Scientist: A lone tryptophan sits among the lysines of this site on our target, a BolA/IbaG family iron-sulfur metabolism protein from Buchnera aphidicola. The binder is a nanobody, numbered sequentially rather than by an antibody scheme.

The target is: MIIESIKNLLKNSLSLKKVKVKGDNYYIEIIAIDDIFQNKSEVEKQKMIYSKLMDYISNKTIHSVSIKTYSLKEWENNKKLLLKNQ

The starting nanobody is: EVQLQASGGGLVQPGGSLRLSCAASGIPFDEFDMSWYRQAPGKQREVVATIMIFGDTVYQDSVEGRFTISRDMAKNTVYLQMNSLKPEDTAVYFCNALGTFRGRRNYWGQGTQVTVSS

Predicted starting complex, target first:
Amino acid sequence: MIIESIKNLLKNSLSLKKVKVKGDNYYIEIIAIDDIFQNKSEVEKQKMIYSKLMDYISNKTIHSVSIKTYSLKEWENNKKLLLKNQ
Amino acid sequence: EVQLQASGGGLVQPGGSLRLSCAASGIPFDEFDMSWYRQAPGKQREVVATIMIFGDTVYQDSVEGRFTISRDMAKNTVYLQMNSLKPEDTAVYFCNALGTFRGRRNYWGQGTQVTVSS
């Protein structure tokens, strides 16, 4: 329930092209891909996600969050590295 | 418990086709990048094709256009359709699952032999 709620919140509020949200015992992992992350610092991209989660964080529903963000270009580069580093 | 069962190998003539299957239990495909590797005698194991957690595919240059990796989410099975096979495709093919969440977990299946010979 919380996982799907967070996924829907992020997709709706940021119009993300691709997002996955997974969790285990209050630990939430987020992978998000969209061009809204293009040319942004890691701190700025983290803030974009964190700002949408403030209610969950403030009511302590979420204990720990790991966020990975990619622009489409960064995601393409990640694919190339996969072939190289396998 | 994680298990990867690769099957579908065999002997084919050059230009022929084979379809490899990898039945994956305990591997949610939205959490693992799924790959086919191959190893020819005397060579290092090499990645052939990968289907990533969002469904994106990547191919080694030597097989692009001839091989297609796909997955069936309902059957939890990954496929490698191999067309226009060449003798240099002869190898043992392995299914691999690499976890993308909560650190890295790396699982290997048993290999299936593919032999392309006249």

Colleague: The structures and binding changes here are computed predictions, not observations. Each design is compared with the parent, meaning the best design so far.

Scientist: In the binder's CDR2, F54 nestles against target K18, V19, K20, I31, I33 and W75. Should I expect F54V to leave binding intact, or change it?

Colleague: Expect a large change for the worse. The design has no reliable bound pose. Valine is hydrophobic too, but probably too short to fill the space between the target's strands and its helical W75.

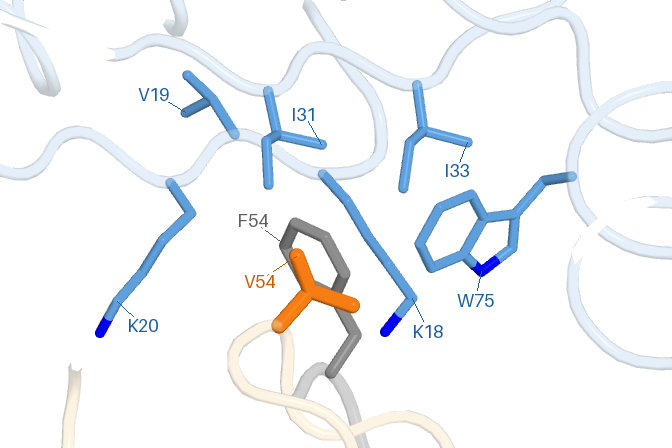
F54V beside target K18, V19, K20, I31, I33 and W75, with the old side chain gray, the new one orange and target residues blue. In every panel, a dashed line is a polar contact in that particular model; the text goes by what most predictions agree on, which may be fewer bonds.

Scientist: Binder T50, also in CDR2, only grazes target L82. Does T50I sacrifice predicted binding strength?

Colleague: No, predicted strength improves. I50 rests properly against that helical leucine, likely because a larger, nonpolar side chain suits it better than one bearing a hydroxyl. This design becomes the parent.

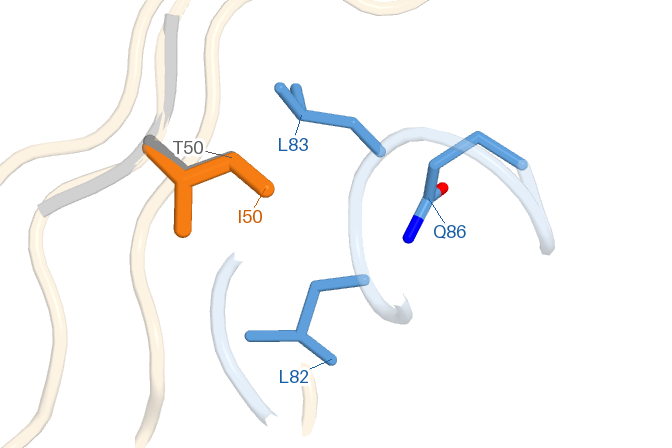
T50I near target L82, L83 and Q86.

Scientist: In CDR1, E31 lies against target K22 and forms a salt bridge with it. Does E31R raise modelled binding?

Colleague: It doesn't; it lowers it sharply in the model. No dependable pose emerges, so I can only infer that a positive arginine is repelled by the lysine that attracts glutamate.

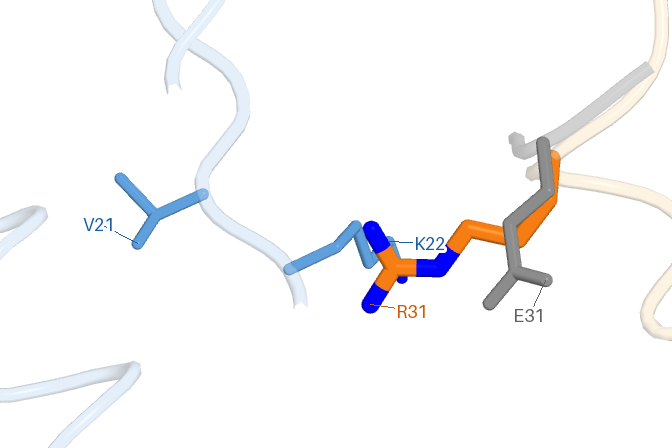
E31R laid onto the parent's pose, with target V21 and K22.

Scientist: How does E31F, putting a neutral ring in place of that same partner of target K22, alter the interaction?

Colleague: The predicted interaction is diminished. F31 still leans on the lysine but cannot pair with its charge, and neighbouring binder D30 loses its own bridge to that lysine. Both replacements suggest that an acid suits this spot, so E31 stays.

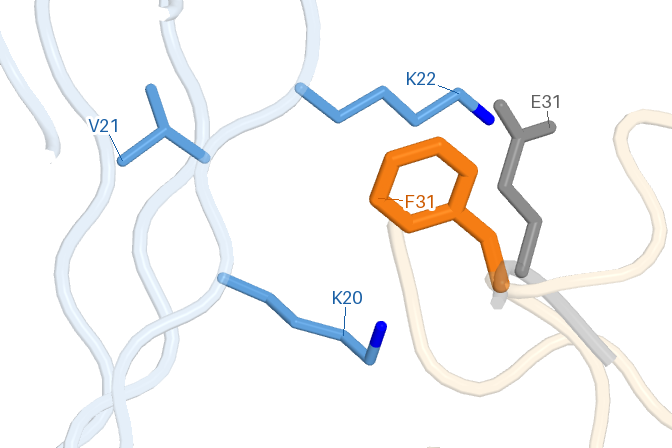
E31F with target K20, V21 and K22.

Scientist: In CDR3, R102 touches target Y27 and makes a backbone hydrogen bond to target E29. Following R102F, how does the binder compare with the parent?

Colleague: It is predicted to bind better. F102 keeps the backbone bond and lies across target K22, G23, Y27 and E29, while binder D30 gains a salt bridge to target K20. The flat ring probably covers these strands better, and shedding a positive charge near lysines may help. R102F joins T50I in the parent.

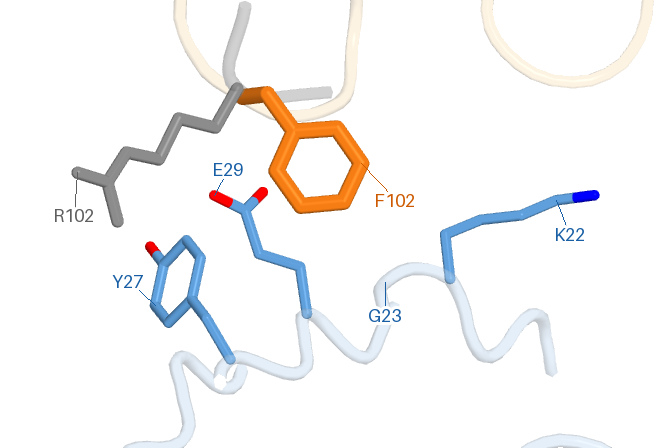
R102F with target K22, G23, Y27 and E29.

Scientist: So D30, in CDR1, now bridges to target K20 and K22. Should I expect D30Q to leave binding intact, or change it?

Colleague: Change it, for the worse, by the prediction. Q30 offers a hydrogen bond to target K20 in place of the salt bridges. A neutral amide is likely a poor substitute for a negative charge between lysines.

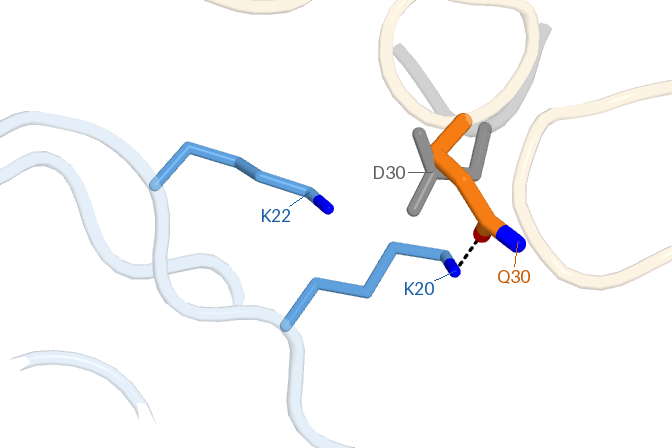
D30Q with target K20 and K22.

Scientist: In this parent, binder F54 contacts target K18, V19, K20, I33 and W75. Does F54Y sacrifice computed strength?

Colleague: Yes, a great deal of computed strength is lost, and the binder cannot be placed with confidence. Tyrosine only adds a hydroxyl, so the pocket may lack either the room or a hydrogen-bonding partner for a polar tip.

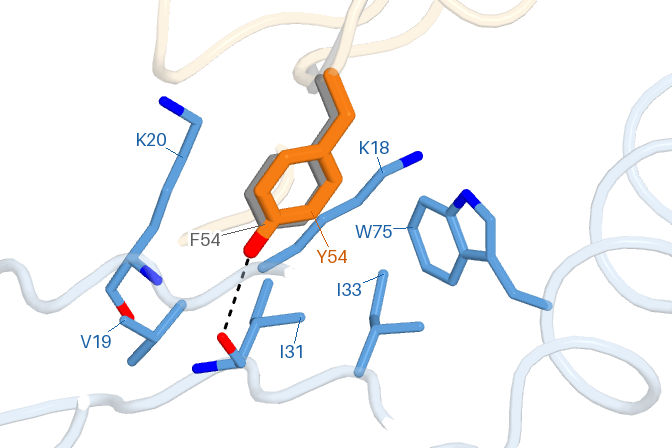
F54Y amid target K18, V19, K20, I31, I33 and W75.

Scientist: Next door in CDR2, I53 rests on target K20. Tell me whether I53W raises predicted binding.

Colleague: It doesn't; predicted binding falls steeply. W53 still meets target K20 and also reaches target I31 and W75, so the contacts alone don't explain the fall. The bulky ring may crowd the region that binder F54 occupies. Touching more of the target need not mean fitting it better.

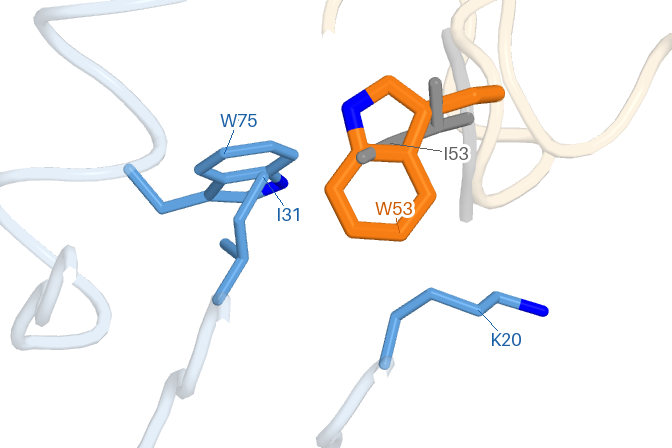
I53W with target K20, I31 and W75.

Scientist: N96, in CDR3, has no lasting contact with the target. How does N96L alter the interaction?

Colleague: The modelled interaction is greatly diminished. L96 makes no lasting contact either, but things shift elsewhere. Binder F101 leaves target K20 and K22 and meets target K68 and W75. Binder D56 also picks up that tryptophan, and binder D30 loses its bridge to target K20. The asparagine may help set the loop's shape.

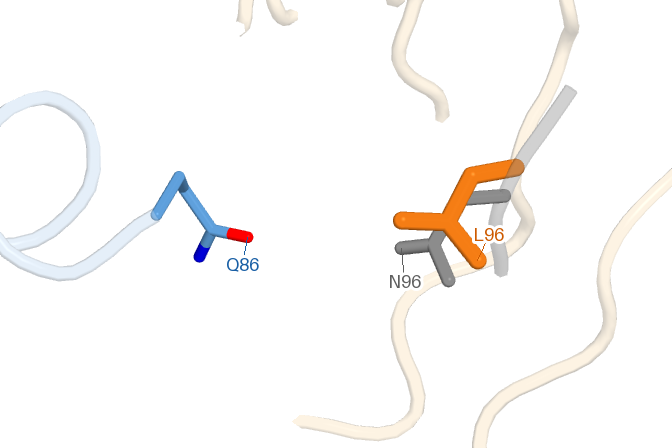
N96L with target Q86.

Scientist: L98, in the same loop, also lacks a persistent target contact. After L98I, how does the binder compare with the parent?

Colleague: It is expected to bind comparably. I98 doesn't settle against the target either, and swapping similar hydrophobic side chains probably disturbs little. The parent keeps L98.

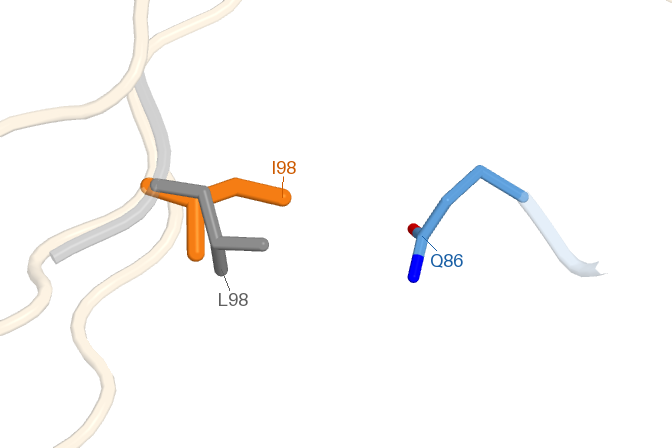
L98I with target Q86.

Scientist: F101, in CDR3, lies over target K20, K22, E29 and I31. Should I expect F101D to preserve binding, or change it?

Colleague: Expect it to be far worse, with no trustworthy pose. Lysines offer hydrocarbon stems as well as charged tips, and the ring probably uses those stems along with target I31. Aspartate would give up that cover and could be repelled by target E29.

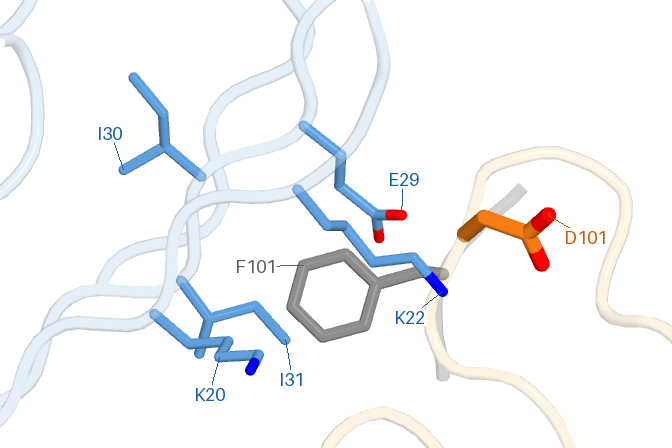
F101D with target K20, K22, E29, I30 and I31.

Scientist: In CDR2, D56 forms salt bridges with target K18 and K79 and leans on the latter, but sits near the like charge of target E76. Does D56N sacrifice predicted strength?

Colleague: Yes, predicted strength drops heavily. N56 loses the bridges and merely brushes target W75. Binder I53 gains contact with that tryptophan, but binder M52 parts from target L82, and binder D30 no longer bridges to target K20. Since asparagine is nearly the same size, the charge probably matters, with attraction to the lysines outweighing repulsion from the glutamate.

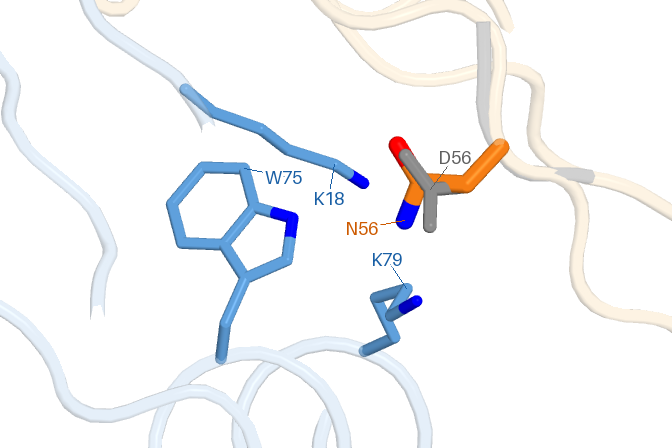
D56N with target K18, W75 and K79.

Scientist: Back to binder F54, seated against target K18, V19, K20, I33 and W75. Does F54L raise computed binding?

Colleague: It doesn't; computed binding is much lower. L54 keeps only target K18 and K20, and binder I53 slips off the latter. Leucine apparently cannot reproduce the ring's reach toward target I33 and W75.

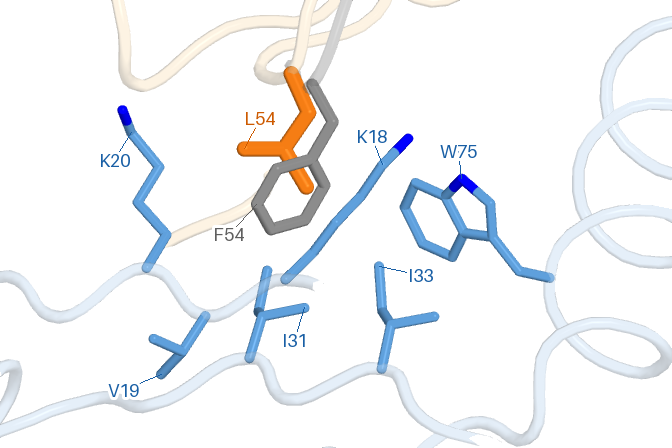
F54L amid target K18, V19, K20, I31, I33 and W75.

Scientist: And F54V in that same pocket, now that the parent carries T50I and R102F? How does it alter the interaction?

Colleague: The predicted interaction is again greatly diminished. This time there is a pose, in which V54 touches target K18, I33 and W75 but not V19 or K20, and binder D30 loses its bridge to target K20. Leucine and valine each seem to cover only part of what phenylalanine spans.

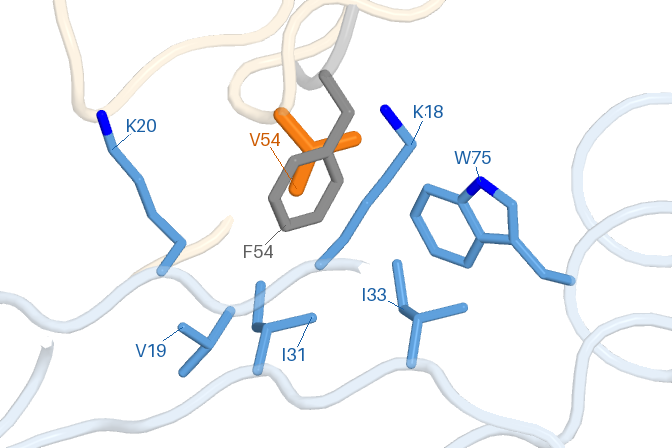
F54V amid target K18, V19, K20, I31, I33 and W75.

Scientist: Take binder D56 again, paired with target K18 and K79. Following D56W, how does the design compare with the parent?

Colleague: It binds far worse in the prediction, and no convincing bound arrangement appears. As with asparagine, the missing negative charge is a likely cause, and tryptophan's bulk may add to the problem.

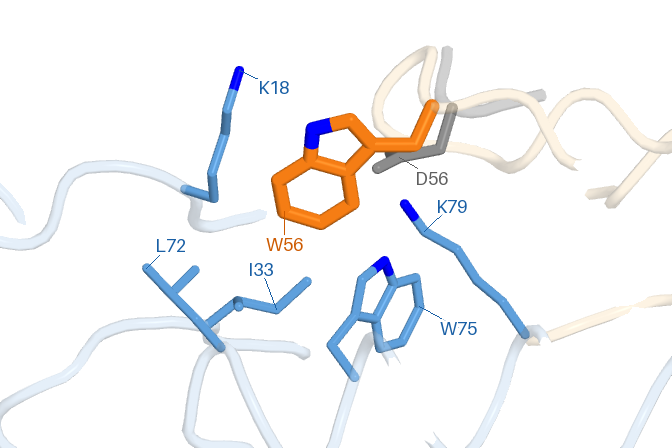
D56W with target K18, I33, L72, W75 and K79.

Scientist: Binder N96 has no stable hold on the target. Should I expect N96S to leave binding intact, or change it?

Colleague: Expect a change for the worse. S96 has no stable hold either, yet binder D30 loses its bridge to target K20 and binder F102 lifts off target G23. With both a small polar residue and a hydrophobic one faring worse, I infer that asparagine supports the interface indirectly.

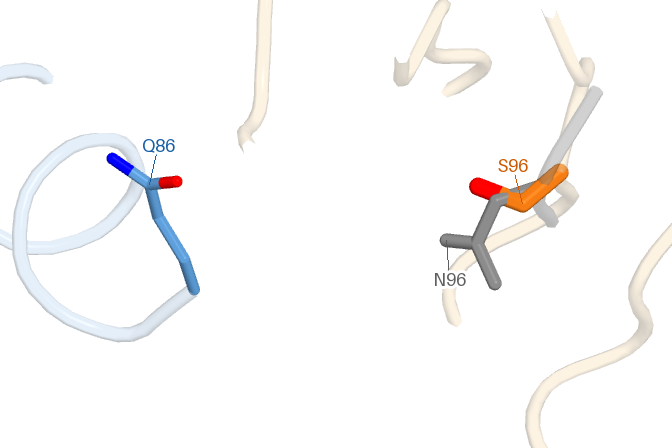
N96S with target Q86.

Scientist: Y59, in CDR2, just skims target L83. Does Y59I sacrifice modelled strength?

Colleague: No, modelled strength is about the same. I59 makes a similarly glancing contact, so this position probably contributes little at the interface. The parent keeps Y59.

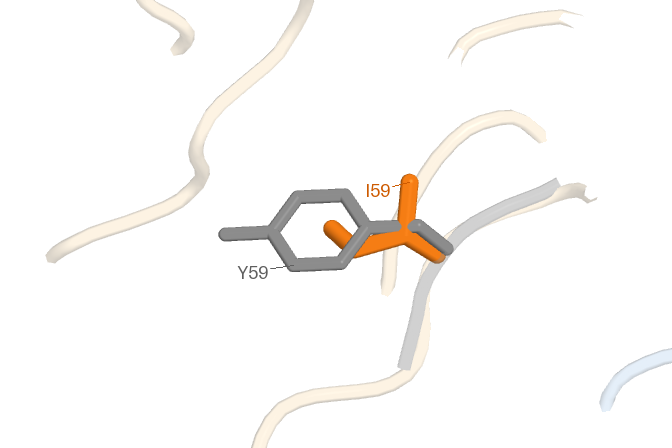
Y59I, with no target residue close enough to be drawn.

Scientist: Which design comes out best overall?

Colleague: The one carrying T50I and R102F. It is predicted to bind far better than the start, with moderate confidence in its modelled interface.

Its sequence is: EVQLQASGGGLVQPGGSLRLSCAASGIPFDEFDMSWYRQAPGKQREVVAIIMIFGDTVYQDSVEGRFTISRDMAKNTVYLQMNSLKPEDTAVYFCNALGTFFGRRNYWGQGTQVTVSS

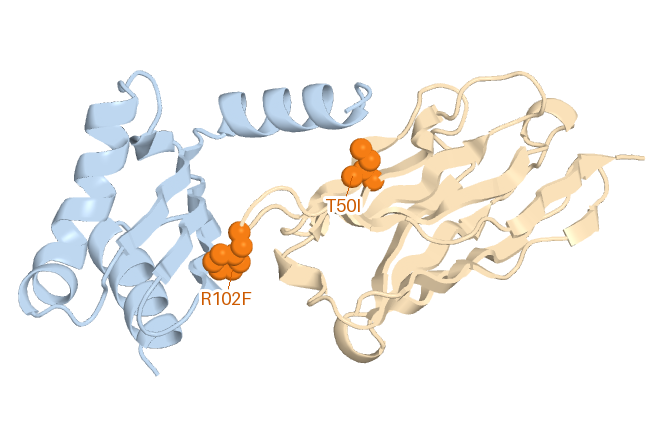
The whole final complex, with the target pale blue, the binder pale orange and the side chains from T50I and R102F as orange spheres.

Scientist: What does this target want from a binder, then?

Colleague: The predictions favor well-fitted hydrophobic side chains flanked by acids. On the binder, that means phenylalanine at 54 between the target's strands and W75, and phenylalanines at 101 and 102 across the strands around target K22 and E29. Isoleucine at 50 suits target L82. Binder V47, M52 and V58 also lie along that helix, and binder T100 makes a backbone hydrogen bond to target K68, though no edit tests those positions.

For the lysines, the predictions favor binder D30 toward target K20 and K22, and binder D56 toward target K18 and K79. Binder E31 also beats the replacements tried, although in the final model it touches target K22 without a salt bridge.

They disfavor neutralizing or reversing those charges, shrinking binder F54 or adding a hydroxyl to it, putting tryptophan at binder 53, and trading the ring at binder 101 for an acid. Binder positions 59 and 98 tolerate isoleucine, but the predictions favor keeping asparagine at 96, even though it has no steady contact with the target.